Substitutions in a minibinder against the Brucella abortus ferric uptake regulation protein

The starting design was a 64-residue minibinder that laid two helices against its target, the ferric uptake regulation protein of Brucella abortus biovar 1. All structures and binding outcomes here were computed, not measured.

Target sequence: MNKPYTKPDYEQELRRAGVRITRPRRIILNILNETEDHPDALEIFRRAVEEDDSISLSTVYRTMKLLEERGAIHRHAFAGGPSRFEQASGAHHDHIIDMDSGDVVEFHSDKIEKLQEEIARSLGFEIVHHRLELYCKKLKS

Starting design: PTEEEKRRIKEGFLRFAEVFFADLDRRLERGAERGNEEEAYAEVDADLEEFEELEKKVREALRQ

Structure prediction before any mutation:
Amino acid sequence: MNKPYTKPDYEQELRRAGVRITRPRRIILNILNETEDHPDALEIFRRAVEEDDSISLSTVYRTMKLLEERGAIHRHAFAGGPSRFEQASGAHHDHIIDMDSGDVVEFHSDKIEKLQEEIARSLGFEIVHHRLELYCKKLKS
Amino acid sequence: PTEEEKRRIKEGFLRFAEVFFADLDRRLERGAERGNEEEAYAEVDADLEEFEELEKKVREALRQ
């Protein structure tokens, strides 16, 4: 039986770290809960100030850093640009990075996962976690 | 400052912030690769404190 997707409780994770949940932080956390893309800190900031113009970019970045330290989100560093963040969910996505635009395309392939498992098993290992990032250029049309 | 000057100040600050955070992210990535994540976080925290002071000044200027 498949477990339903359960989003991390970001507020609880911050409280466990001794962090007070202020209104700006709650707005930031709500944006993270509602997004399905991989926003960077500036993109989160732009969305947050639409709701509360007192929110600072520093608060956004520190909140993201704290969540990463707690394992609630994952940081993806891309060449030449700021890191993008995604939820640490049970659902796994691999990434294509467009080297020209910086765009990120999510993908999932059962074939790749099966091959990764077969290779690891043949070498005497079991995969616990993996990350696959393909740095690409768009094909000519 | 005029409304146009405020927009220019905001735009310039955001451009600086993009470069600044890209640099911090690279330093954190290097720390993770070298196994020195805690030291990298501490160094980044010091720079973030300086950025926060700059941000406060920019935000105060934009309110005038």

On binder helix 1, Phe21, Leu24 and Asp25 gathered around target Tyr61, with Asp25 also bonding to target Arg75 and Ser83. On helix 2, Tyr41 and Leu48 lay along the target helix bearing Arg62 and Lys65, whose positive charges were met by binder Asp45 and Glu52. Farther along, binder Glu55 and Arg59 hydrogen-bonded to the target backbone between Ser54 and Ser58.

1. It seemed that D45S/L48I/E49A/R59L left predicted affinity lower than in the starting design. The binder adopted a different pose, with Ile48 and Ala49 against target Pro82 and Gly81. The salt bridges from binder Asp45 to target Arg62 and Lys65 were gone, as was the hydrogen bond from binder Arg59 to target Ser54. Removing acids opposite a basic patch may have unseated helix 2, though the four substitutions could not be judged separately.

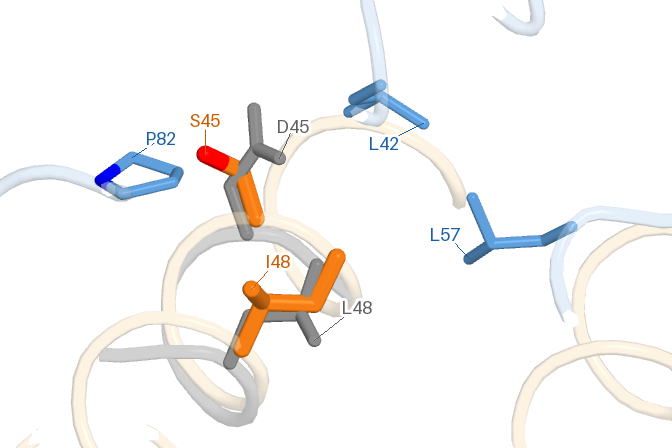
L48I and D45S near target Leu42, Leu57 and Pro82, with the old binder laid onto the new pose, old side chains gray, new ones orange and target residues blue. Only one of the repeated predictions is pictured each time, with dashes for its possible hydrogen bonds; a bond that most other predictions lack is treated as absent in the text.

2. With L48W, the modelled complex seemed more loosely bound. Binder Leu48 had fitted among target Tyr61, Arg62 and Lys65, whereas the mutant could not be placed reliably. The indole was probably too bulky for that space.

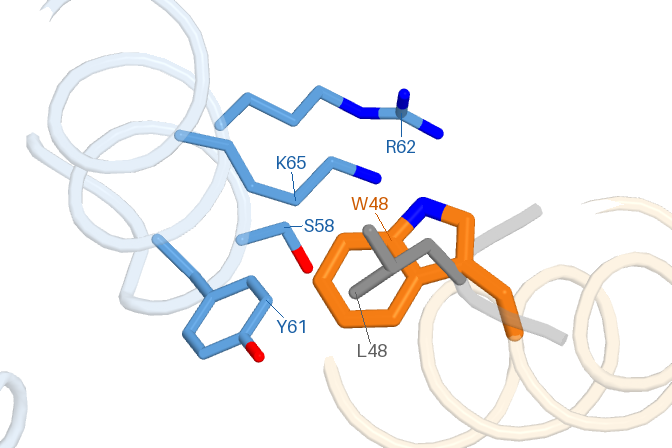
L48W beside target Ser58, Tyr61, Arg62 and Lys65.

3. As for F21V/R59M, this mutant was predicted to bind more tightly and became the running best. Binder Val21 kept the phenylalanine's contacts with target Leu57 and Tyr61, while binder Met59 gave up the arginine's hydrogen bond and rested on target Ser54 and Ser56. Binder Phe51 now reached target Leu57, suggesting a closer hydrophobic fit, but this mutant alone could not apportion the credit.

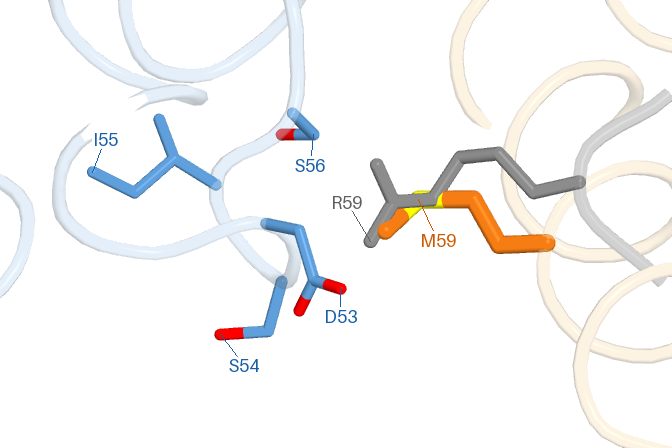
R59M beside target Asp53, Ser54, Ile55 and Ser56.

4. Introduced into the running best, V21Y/F51V produced a large loss in predicted binding. Both binder positions had touched target Leu57, and no dependable pose remained. A large polar ring at one and a shortened side chain at the other plausibly spoiled the fit around that leucine.

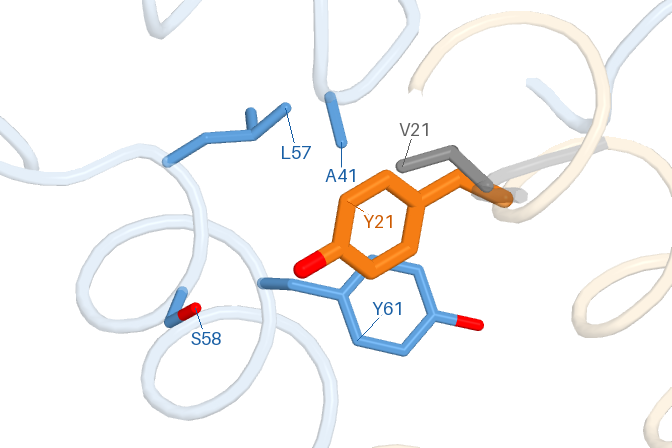
V21Y among target Ala41, Leu57, Ser58 and Tyr61.

5. The V21F mutant was a worse predicted binder than the running best. The restored phenylalanine still touched target Leu57 and Tyr61, and binder Asp25 gained contacts, but binder Glu18, Leu28 and Phe51 parted from target Leu42, Arg75 and Leu57, respectively. This reversion isolated a benefit of valine, whose small size probably let its neighbors approach the target.

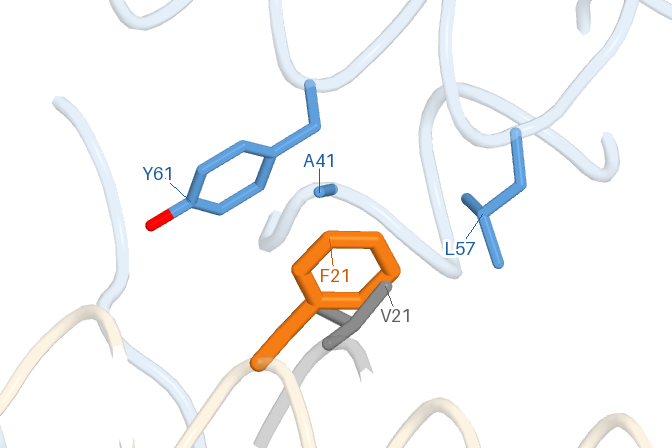
V21F beside target Ala41, Leu57 and Tyr61.

6. It appeared that E55W left computed affinity lower. Binder Glu55 had hydrogen-bonded to the backbone of target Leu57 and Ser58 and to the serine hydroxyl, a natural role for a carboxylate at the start of a helix, where amide groups lie exposed. Tryptophan instead met target Phe45, Val49 and Asp53, and the pose shifted, separating binder Val21 from target Tyr61. The added hydrophobic contacts apparently could not replace that polar anchor.

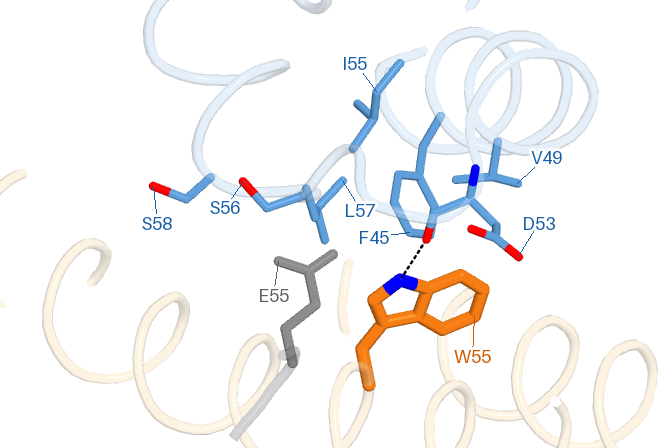
E55W with target Phe45, Val49, Asp53 and Ile55 through Ser58.

7. With Y41K/V44E, the modelled complex seemed far more loosely bound. Binder Tyr41 had rested on target Lys65 and Glu69, and binder Val44 had only grazed target Tyr61 and Lys65. The mutant had no trustworthy pose, but two new charges may have been poorly tolerated where uncharged side chains had faced the target.

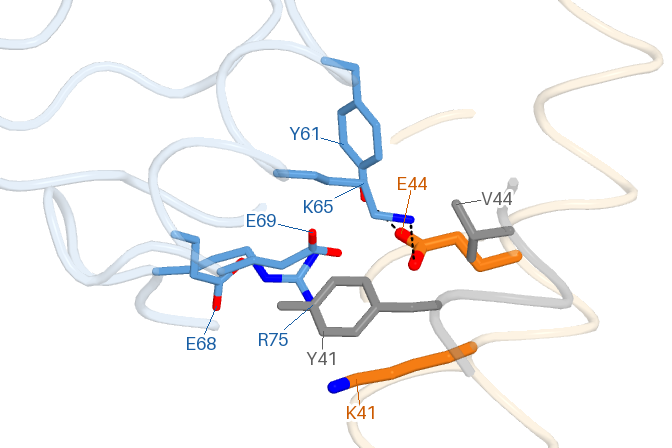
V44E and Y41K near target Tyr61, Lys65, Glu68, Glu69 and Arg75.

8. As for L24M, the prediction was that it probably bound more loosely. Methionine kept the leucine's contact with target Tyr61, and binder Leu14 and Asp25 gained contacts, but binder Val21 lost target Leu57. The longer, more flexible side chain may have disturbed nearby packing, although the evidence was mixed. Leucine was retained.

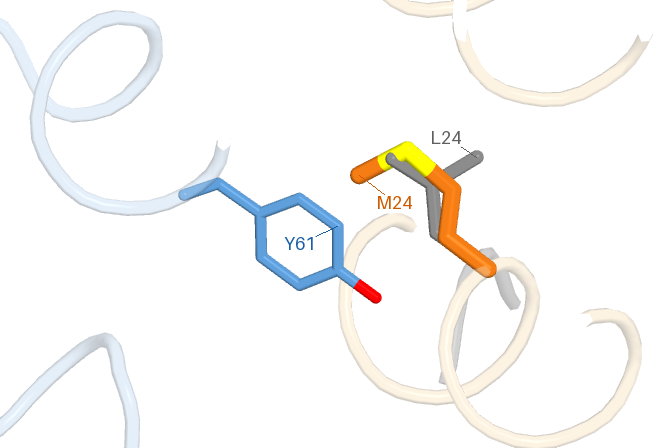
L24M beside target Tyr61.

9. Introduced into the running best, V21F/Y41F/D45G/L48I produced a large loss in expected binding. These binder positions had spanned target Leu57, Tyr61, Arg62, Lys65 and Glu69, and the mutant found no convincing placement. V21F had already been unfavorable alone, and glycine both removed the charge facing target Lys65 and could have weakened helix 2. No single cause was isolated.

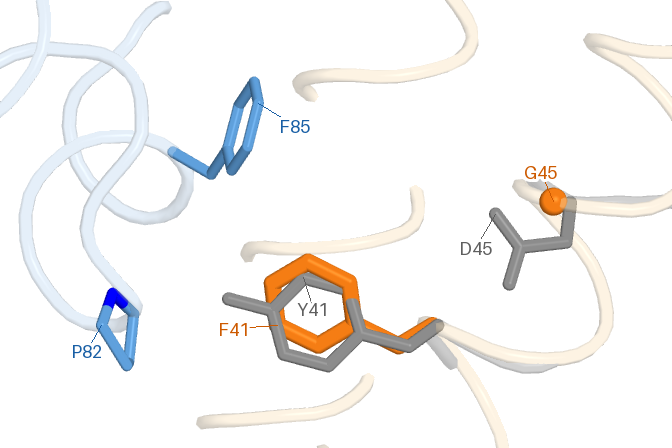
Y41F and D45G with target Pro82 and Phe85, the old binder laid onto the new pose.

10. The L28K/E52H mutant was a far worse predicted binder than the running best. Binder Leu28 had lain against target Tyr61 and Arg75, and binder Glu52 had paired with target Arg62. With no reliable pose to inspect, the likely explanations were a lysine repelled by the first arginine, a mostly neutral histidine unable to balance the second, or both.

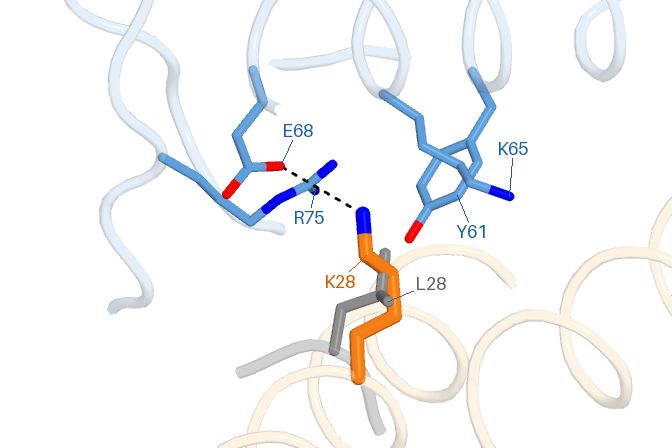
L28K near target Tyr61, Lys65, Glu68 and Arg75.

11. It seemed that D45S alone left predicted affinity much lower. Binder Asp45 had formed a salt bridge with target Lys65, and with a short, neutral serine there the binder had no well-defined position. This suggested that helix 2 depended on a negative charge at this point along the target's basic patch.

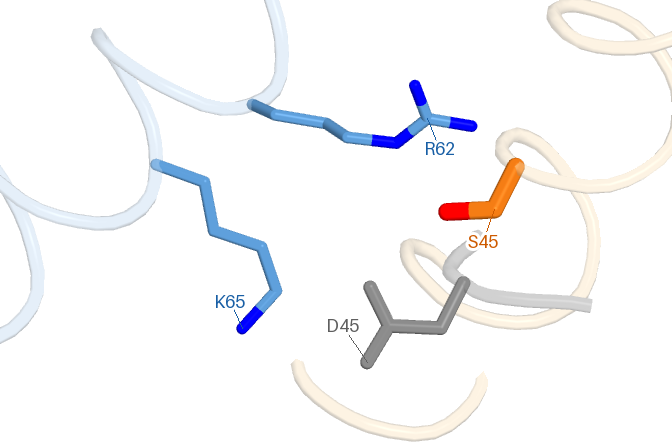
D45S beside target Arg62 and Lys65.

12. With E18Q, the modelled complex seemed slightly more tightly bound, and the substitution was carried forward. Binder Gln18 touched target Leu42 just as the glutamate had. The contacts did not explain the small gain, though a neutral amide may be easier than a carboxylate to hold against leucine.

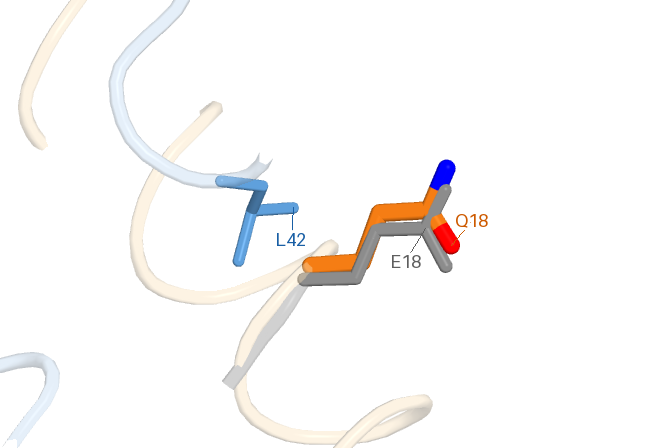
E18Q beside target Leu42.

13. As for E49D, it was predicted to bind more tightly and became the running best. Binder Glu49 had scarcely brushed target Arg62, whereas Asp49 formed a salt bridge with it. Since the charge was unchanged, the shorter side chain probably held its carboxylate in a better position.

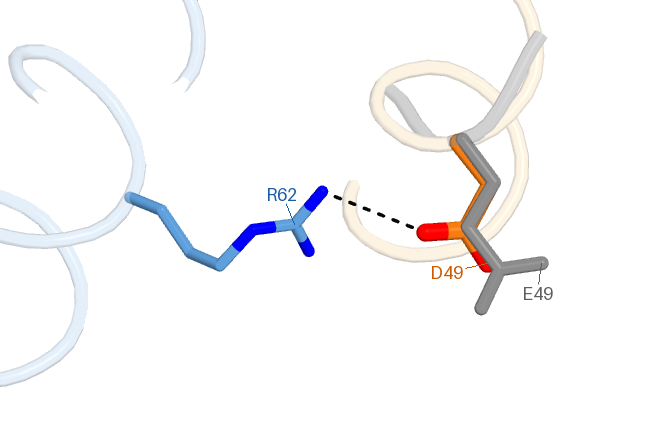
E49D beside target Arg62.

14. Introduced into the running best, K10Y/A22M/A32R/Y41F produced a gain in computed binding, and all four substitutions were kept. Where the alanines had made no lasting contact, binder Met22 lay on target Gly81 and Pro82, and binder Arg32 paired with target Glu68, despite nearing target Arg75. Binder Phe41 kept target Lys65 but lost Glu69, while position 10 stayed off the interface. Binder Gln18 and Val21 also reached target Pro82. The broader interface may have outweighed the losses, among them the bridge from binder Asp45 to target Lys65, but no one substitution could be credited.

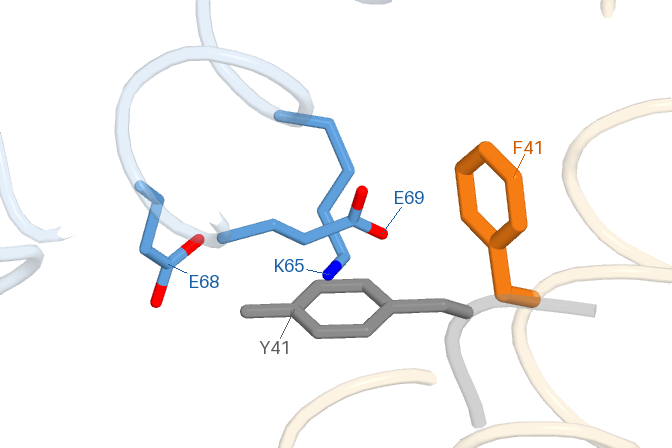
Y41F beside target Lys65, Glu68 and Glu69.

15. The E11R mutant was about as good a predicted binder as the running best, and was not kept. Neither side chain made steady contact with the target, which probably explained why the charge reversal was tolerated. Elsewhere, binder Glu29 gained a salt bridge to target Arg131, while binder Glu37 lost one to target Lys65.

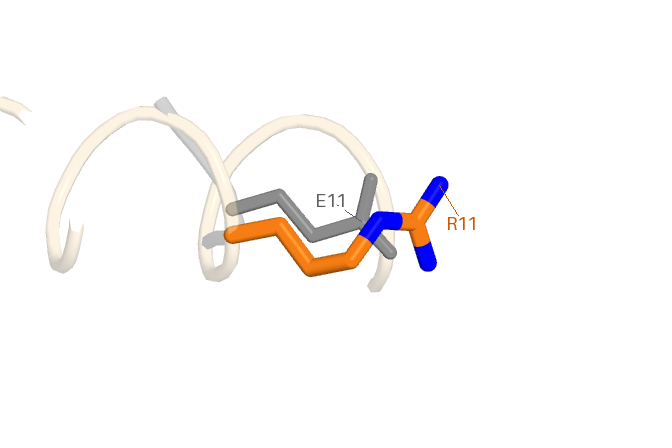
E11R, with no target residue close enough to be drawn.

16. It appeared that Q18K/E37I left predicted affinity higher, and both substitutions were kept. Binder Lys18 touched target Leu42 and Pro82 as glutamine had, perhaps through its long aliphatic stem, while Ile37 gave up the salt bridge to target Lys65. Binder Val21, Leu28 and Glu29 gained contacts with target Leu42, Arg75 and Ala77, respectively, as a few others lapsed. Helix 1 may have seated better, though neither substitution was tested alone.

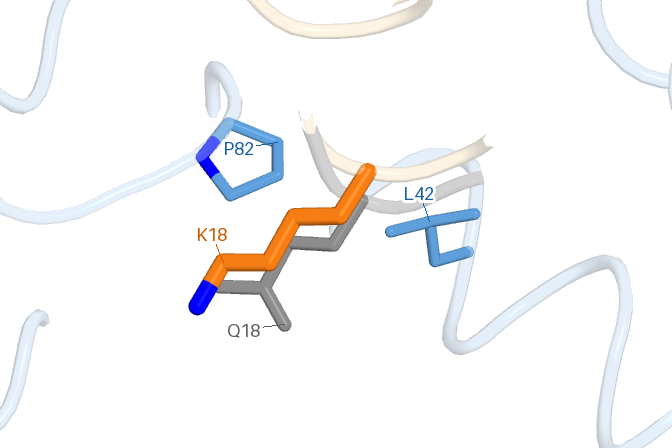
Q18K beside target Leu42 and Pro82.

That last mutant was the best overall, differing from the start by K10Y/E18K/F21V/A22M/A32R/E37I/Y41F/E49D/R59M. It was predicted to bind far better than the starting design, through a confidently modelled interface.

Final design: PTEEEKRRIYEGFLRFAKVFVMDLDRRLERGRERGNIEEAFAEVDADLDEFEELEKKVMEALRQ

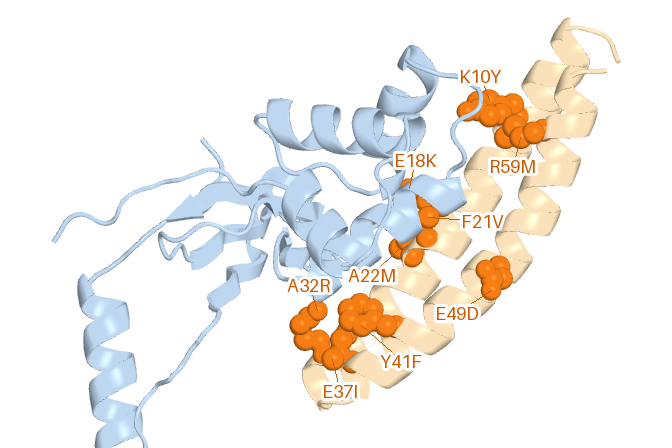
The whole final complex, with the target pale blue, the binder pale orange and side chains that differ from the start as orange spheres.

The predictions favored a closely fitted hydrophobic center over target Leu57 and Tyr61, built from binder Val21, Leu24, Leu28, Val44, Leu48 and Phe51. Around it they favored acids: binder Asp45, Asp49 and Glu52 facing target Arg62 and Lys65, and binder Glu55 capping the target helix. Binder Asp25 paired with target Arg75 but was never varied. At the rim, glutamine slightly outdid glutamate at binder position 18, while binder Lys18 and Met22 near target Pro82, and binder Arg32 and Phe41 near target Glu68, were favored only as parts of combinations.

The predictions argued against bulky aromatics at binder positions 21, 48 and 55, against removing the acid at 45, and probably against methionine at 24. Mutants that put charges at 28, 41 or 44 also fared badly, though none of those substitutions was isolated. Overall, the models preferred compact nonpolar side chains beside target Tyr61, flanked by well-placed carboxylates.